The target is a chemotaxis protein from Pseudomonas, possibly a single domain of it. The binder, a nanobody, is modelled against a helical surface that mixes hydrophobic, polar and charged side chains.

Target sequence: MKVSLSVAGLARSNESEKNSDIGESDLSATIRQLLKLIRELKAQLAEKMAELQALMAQQGLDAETRQMRAQALQTEVGSLSGALSSANAQLVKVIREEGLSAEQSASIASLM

Starting nanobody: EVQLVESGGGLVQAGGSLRLSCVASGITFSGAAMAWYRQPPGNERDWVATIPRTYTEYADSVKGRFTVSRDNAKNTLYLQMNSLEPEDTATYYCWDILNNIWGQGTLVTVSS

Here is the predicted structure of the unmutated complex.
Amino acid sequence: MKVSLSVAGLARSNESEKNSDIGESDLSATIRQLLKLIRELKAQLAEKMAELQALMAQQGLDAETRQMRAQALQTEVGSLSGALSSANAQLVKVIREEGLSAEQSASIASLM
Amino acid sequence: EVQLVESGGGLVQAGGSLRLSCVASGITFSGAAMAWYRQPPGNERDWVATIPRTYTEYADSVKGRFTVSRDNAKNTLYLQMNSLEPEDTATYYCWDILNNIWGQGTLVTVSS
């Protein structure tokens, strides 16, 4: 199946534009990839938390089904929260290993 | 203990193809944020591709020629390299970003 170049190009362009500030930075490739990962994890965490809130507000759903689905979402939220914590810790380690200045570190904080 | 083992490197003529594998042990591979890096002789380690969780991103120099995939049932990350050029000569490493684990590397040599 062939996807129209204009549609696929627009989707690709939106992904690149979302992280263009990181891509245009003078930071190392490793730091840039960590920043992009952190952003993706934050977005996924927000999405799963919103899904959980929507589930709890859903009417007409029996209690057993609601509890089962909530438990699955809560597990995903925990996993994403842990991954985000690990990614932040890794970023701090790489910043120290590369010997970045306080000014460079402030630039990183602005991109988070 | 977490280990990453790359394989599939070797000598190939320009224009040829190779498929690298990175087998993980001691971790739950599903959902892991992984990357490929390469180190050309006498140079620093360069980023090749990242597959964080929901998308794949490639360095401009390899876009359209290299493809990353994963097989969670086999705990294996793959790098398919097509249209190889002498500039692709390097030791290739996989990286488990969140656990900060690197493999030992596999050497790819592309002759003209």

All structures and binding effects described here are computed predictions, not laboratory measurements. Residues are numbered sequentially along each chain, without an antibody numbering scheme.

At the start, the nanobody's CDR1 touches target L37, and CDR2 meets target Q33, K36, E40 and Q44. CDR3 reaches target T30, L37, S86, A87 and Q90, while the framework lies against target A29, T30 and Q33. Each variant is made from the best design so far and compared with it.

## Variant 1: I97V and L98F

With I97V and L98F in CDR3, predicted affinity falls. Originally, the backbone of binder I97 hydrogen-bonds to target Q90, and binder L98 rests on target L37, S86 and A87. The variant has no reliable placement, so the contacts cannot explain the loss or assign it to either mutation. Neither is kept.

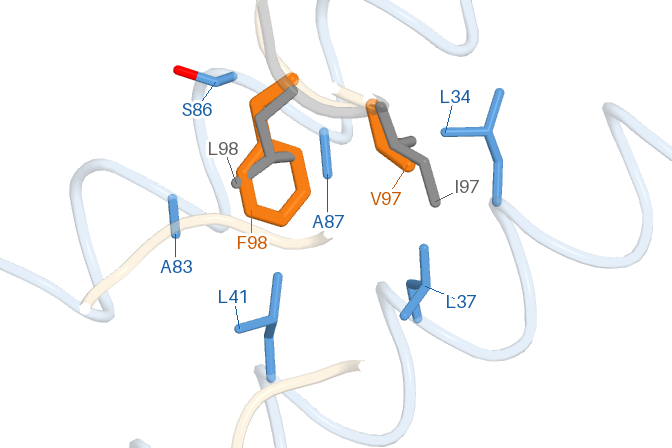
I97V and L98F near target L34, L37, A83, S86 and A87, with old side chains in gray, new ones in orange and target residues in blue. Dashes in these pictures mark polar contacts in a single prediction; the text follows the consensus of the predictions, so the two can differ.

## Variant 2: G31L and E57L

Combining G31L in CDR1 with E57L in CDR2 makes the nanobody less likely to bind, by the model. Binder G31 has no consistent target contact, but binder E57 forms a salt bridge with target K36, which leucine cannot do. That may matter, though the variant's position is uncertain and either mutation could be responsible. The starting design stays.

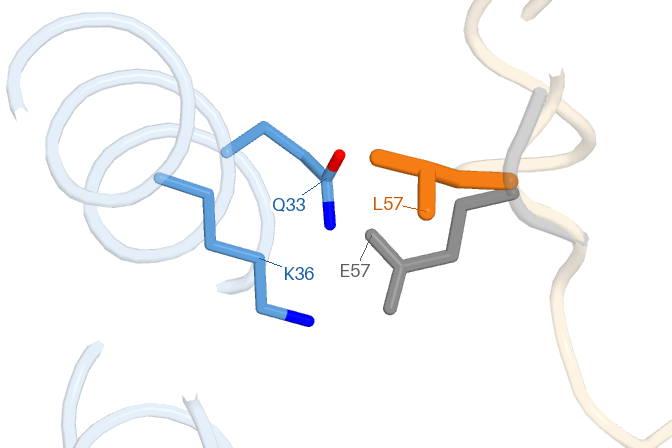
E57L beside target Q33 and K36, with the variant overlaid on the earlier design's pose.

## Variant 3: P52Y

P52Y in CDR2 raises predicted affinity sharply. Proline only grazes target L37, whereas tyrosine lies across target L37, L41 and L80. Covering these leucines with a broad ring probably shields hydrophobic surface from water. Next door, binder R53 gains a salt bridge with target E76, although binder T54 loses its hydrogen bond to target E40. This becomes the best design so far.

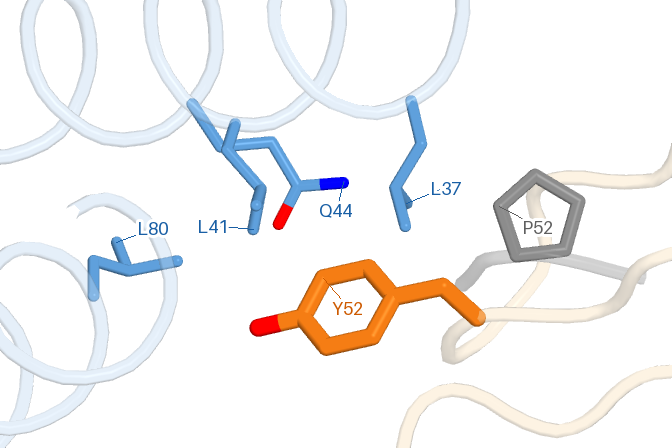
P52Y among target L37, L41, Q44 and L80.

## Variant 4: N100F

After N100F in CDR3, predicted affinity drops steeply. Asparagine sits against target Q90, and phenylalanine extends that contact to target K93, V94 and E97. Most of these neighbours are polar or charged, so the ring may cover groups that prefer water without offering them a partner. More contact is not always better, and the mutation is dropped.

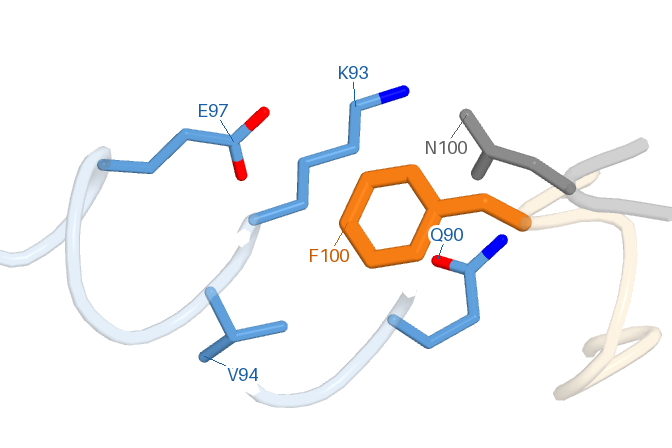
N100F beside target Q90, K93, V94 and E97.

## Variant 5: Y55R and I97N

Y55R in CDR2 together with I97N in CDR3 leaves the nanobody much less likely to bind, by the model. Both original side chains touch target L37, and binder Y55 also leans on target E40. Polar replacements could strip hydrophobic cover from the leucine, but the model cannot settle on a pose, and the two effects are inseparable. Both mutations are discarded.

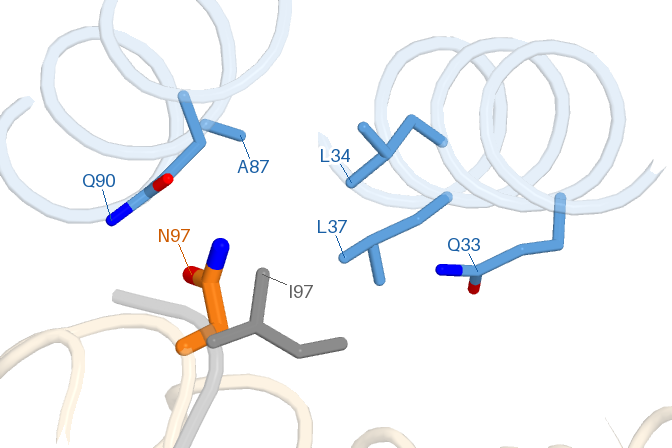
I97N near target L34, L37, A87 and Q90, with the variant overlaid on the earlier design's pose.

## Variant 6: T50L

T50L in CDR2 lowers predicted affinity. Threonine hydrogen-bonds to target Q33, while leucine trades that bond for contact with target L37. Binder W47 picks up a hydrogen bond to Q33, but binder Y55 loses touch with L37. A small polar residue seems to fit here better than a larger hydrophobic one, and T50 stays.

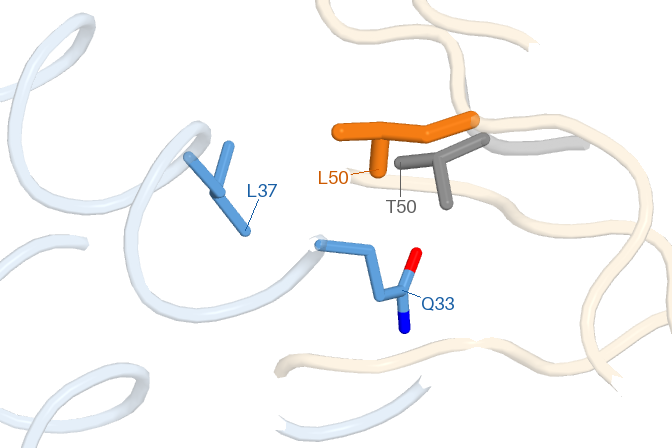
T50L next to target Q33 and L37.

## Variant 7: L98F

With L98F alone in CDR3, predicted affinity rises. Both side chains contact target A83, S86 and A87, small residues that a flat ring may cover more fully. Binder Y52 also gains contact with A83. The mutation is carried forward. Its earlier pairing with I97V might suggest that valine caused that loss, but that variant also lacked Y52.

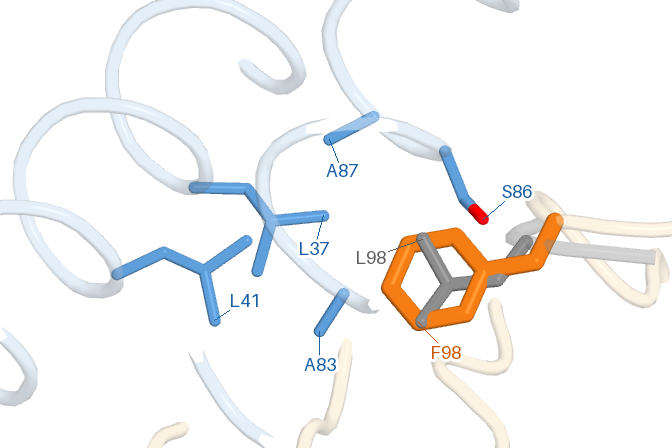
L98F near target L37, A83, S86 and A87.

## Variant 8: A32S and N100D

The pair A32S in CDR1 and N100D in CDR3 is more likely to bind, by the model. Binder residue 32 makes no lasting target contact before or after, though binder A33 now touches target L37. At position 100, aspartate keeps the contact with target Q90 and adds a salt bridge to target K93, despite the like charge of target E97 nearby. The bridge is a plausible contributor, but neither mutation is tested alone. Both join the best design so far.

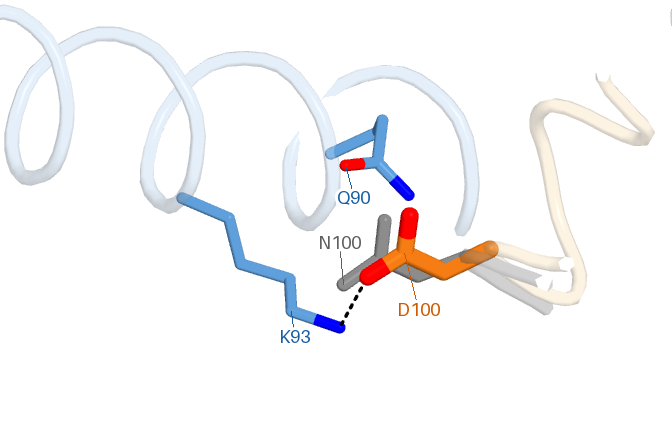
N100D beside target Q90 and K93.

## Variant 9: Y52F

Y52F in CDR2 leaves predicted affinity essentially unchanged. Phenylalanine keeps tyrosine's contacts with target L37, L41 and A83 and also reaches target L80. Removing the hydroxyl makes little difference, which suggests that the ring does the work. With no clear gain, Y52 is retained.

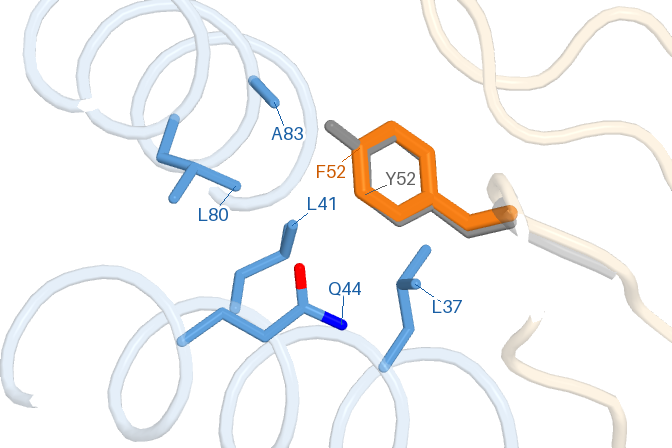
Y52F among target L37, L41, L80 and A83.

## Variant 10: Y55L

Predicted affinity falls with Y55L in CDR2. Tyrosine spans target L37 and E40, but leucine touches only E40. Binder F98 gains contacts with target L37 and L41, apparently without making up the difference. The ring's reach may be what counts, and Y55 stays.

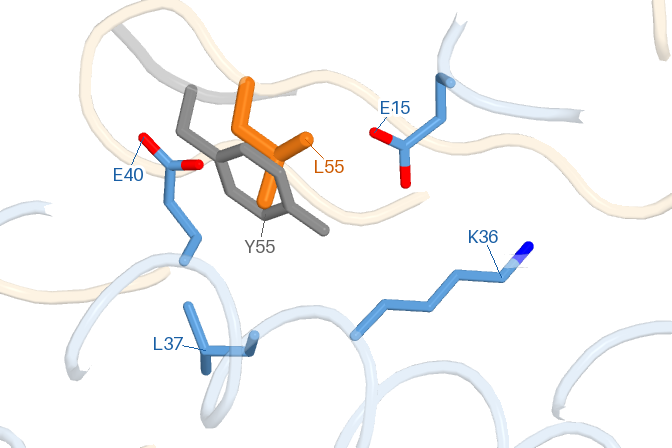
Y55L near target K36, L37 and E40.

## Variant 11: F98V

F98V in CDR3 makes binding less likely, by the model. Valine still touches target A83 and S86, and its backbone hydrogen-bonds to S86, but it no longer reaches target A87. Binder Y52 also loses contact with A83. As with leucine, a smaller side chain seems to cover this patch less well, so F98 is kept.

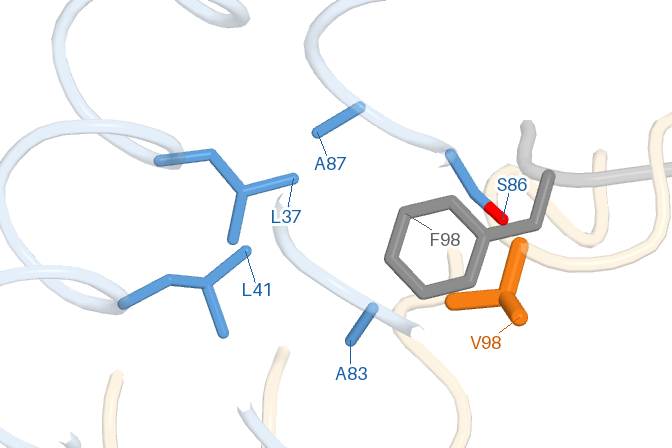
F98V near target A83, S86 and A87.

## Variant 12: Y52S

Y52S in CDR2 brings a large fall in predicted affinity. Where tyrosine covers target L37, L41 and A83, serine merely brushes L37, and binder R53 loses its salt bridge to target E76. Serine has a hydroxyl but no ring, so the result supports the idea that hydrophobic coverage matters here. The variant is set aside.

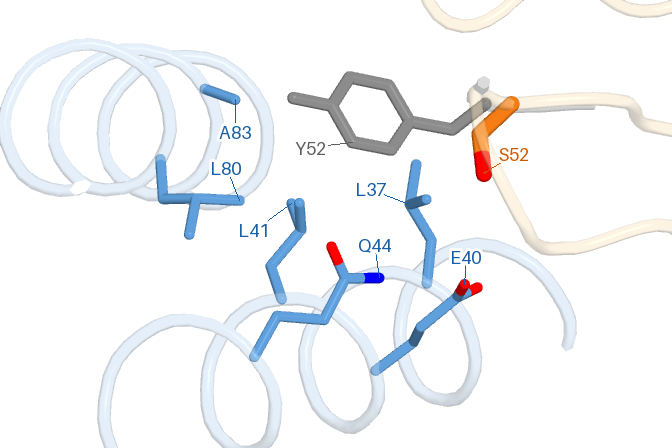
Y52S facing target L37, L41, L80 and A83.

## Variant 13: A33V

When A33V is introduced in CDR1, predicted affinity declines. Alanine and valine both touch target L37, but binder Y52 now loses that leucine and contacts target L80 instead. The branched side chain may crowd the ring out of its preferred position. Binder A33 remains.

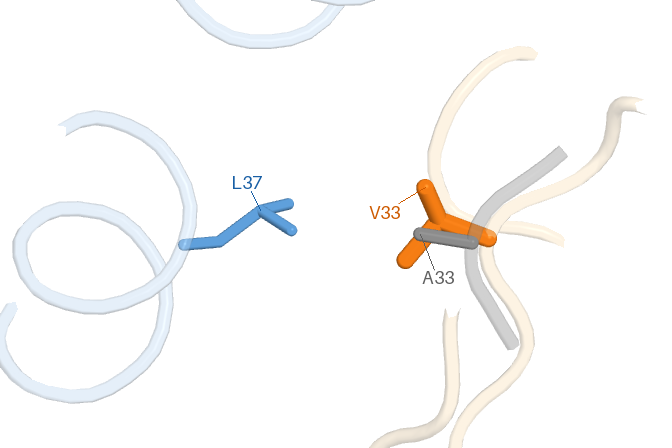
A33V against target L37.

## Variant 14: Y55A and F98V

Y55A in CDR2 with F98V in CDR3 is far less likely to bind, by the model. Alanine loses tyrosine's contacts with target L37 and E40. Valine keeps target A83 and gains a backbone hydrogen bond to target Q90, but loses target S86 and A87. The nanobody shifts, taking binder Y52 away from target L41 and A83. The loss exceeds that of F98V alone, suggesting that Y55 helps hold the pose. Neither mutation is kept.

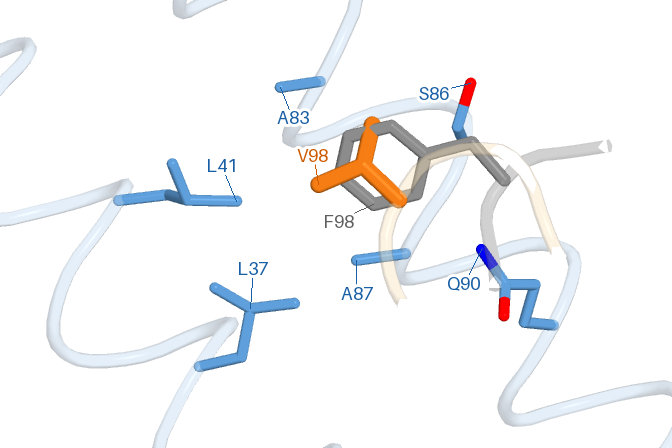
F98V near target A83, S86, A87 and Q90.

## Variant 15: T50H

Predicted affinity falls a long way with T50H in CDR2. Threonine's hydrogen bond to target Q33 has no identifiable replacement, because the model finds no dependable pose. Histidine can form hydrogen bonds, so its poor showing, alongside leucine's, may reflect limited room. Threonine stays.

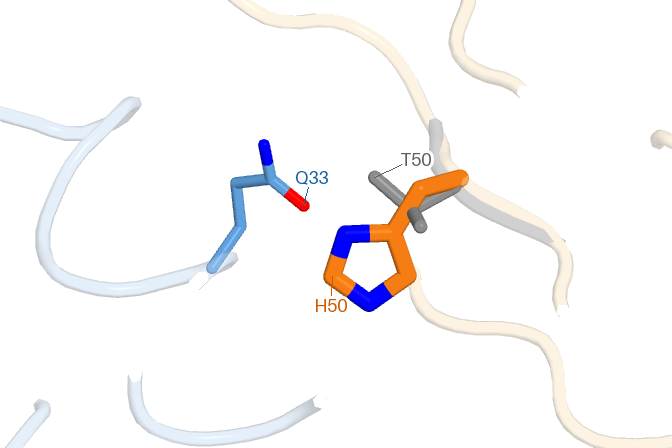
T50H beside target Q33, with the variant overlaid on the earlier design's pose.

## Variant 16: Y52V

Y52V in CDR2 cuts predicted affinity heavily. Valine touches target L37 but misses target L41 and A83, and binder A33 loses its contact with L37. Hydrophobic character alone appears insufficient, since only the aromatic residues tried here span the patch. Y52 is retained.

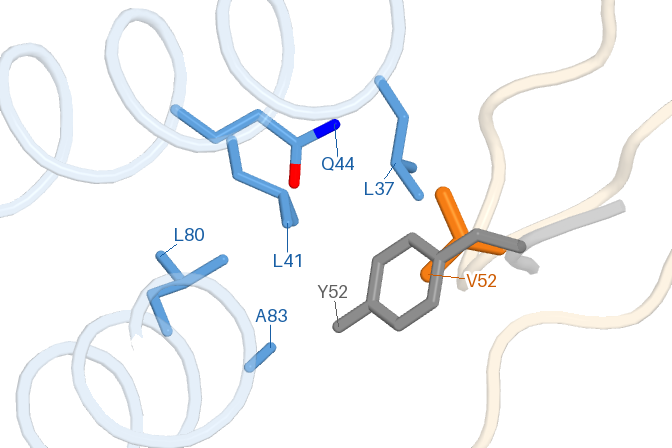
Y52V facing target L37, L41, L80 and A83.

## Variant 17: I97R

With I97R in CDR3, the model rates binding much less likely. Isoleucine nestles against target L34 and Q90, with a backbone hydrogen bond to Q90. The variant cannot be placed reliably, so any explanation is tentative, but a long, charged side chain would be costly to bury beside a leucine. I97 stays.

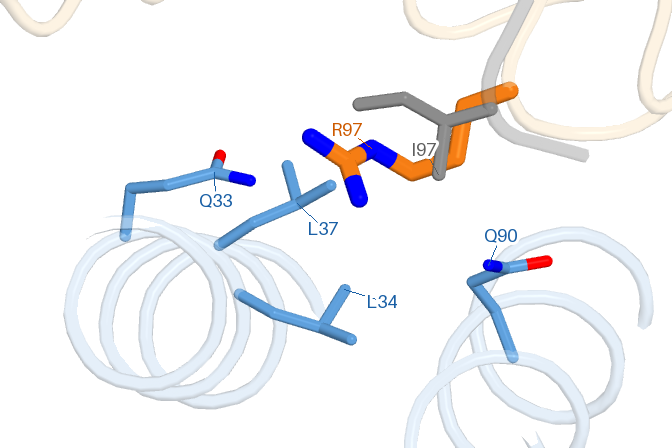
I97R near target Q33, L34, L37 and Q90, with the variant overlaid on the earlier design's pose.

## Variant 18: Y55K

Y55K in CDR2 sends predicted affinity sharply down. Lysine forms salt bridges with target E15 and E40 but gives up tyrosine's contact with target L37, as leucine does. Binder Y52 also loses target A83, and binder I97 stops packing against target Q90. Exposed salt bridges compete with water and probably cannot repay the lost packing. The mutation is dropped.

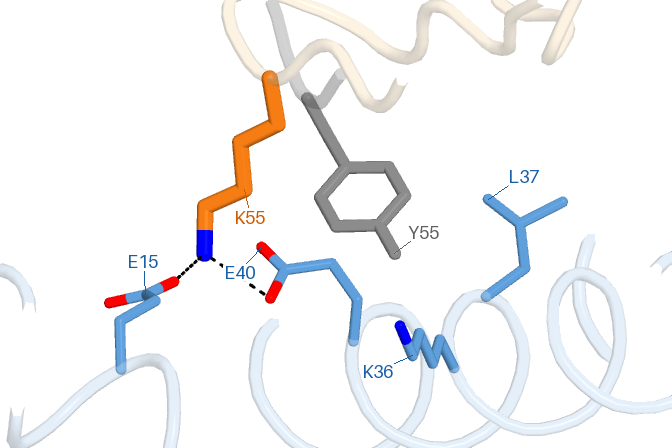
Y55K near target E15, K36, L37 and E40.

## Variant 19: I97L and F98M

I97L and F98M, both in CDR3, together cause a steep fall in predicted affinity. Leucine keeps isoleucine's contacts with target L34 and Q90 and adds target L37. Methionine holds target A83 and S86 but loses target A87. These modest differences do not explain so large a loss, and neither mutation can be singled out. Both are discarded.

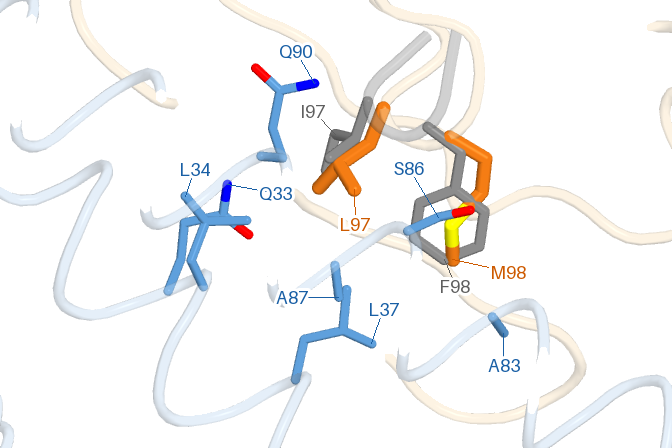
I97L and F98M near target L34, L37, A83, S86, A87 and Q90.

## The final design

The best design overall is variant 8, which carries A32S, P52Y, L98F and N100D. Its predicted affinity is far above that of the starting nanobody, and its interface is modelled with confidence.

Final nanobody: EVQLVESGGGLVQAGGSLRLSCVASGITFSGSAMAWYRQPPGNERDWVATIYRTYTEYADSVKGRFTVSRDNAKNTLYLQMNSLEPEDTATYYCWDIFNDIWGQGTLVTVSS

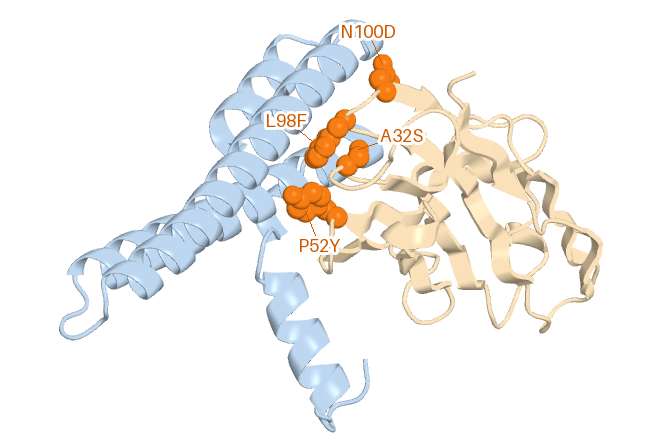
The whole final complex, with the target in pale blue, the binder in pale orange and side chains that differ from the start as orange spheres.

## What this target wants

The predictions favor aromatic coverage of the hydrophobic surface around target L37. Binder position 52 does best with tyrosine or phenylalanine spanning target L37, L41 and A83. Tyrosine at 55 links target L37 and E40, and phenylalanine at 98 covers target A83, S86 and A87. Isoleucine at 97, against target L34 and Q90, is worth keeping, though most alternatives are tested only alongside another mutation.

Around these residues, the model prefers small side chains: alanine at binder position 33, and threonine at 50 for its hydrogen bond to target Q33. The final design also pairs binder R53 with target E76, binder E57 with target K36 and binder D100 with target K93, although no variant isolates the value of these salt bridges.

The predictions argue against shrinking the rings at binder positions 52, 55 and 98, enlarging 33 or 50, placing positive charge at 55 or 97, and putting a bulky hydrophobic residue at 100.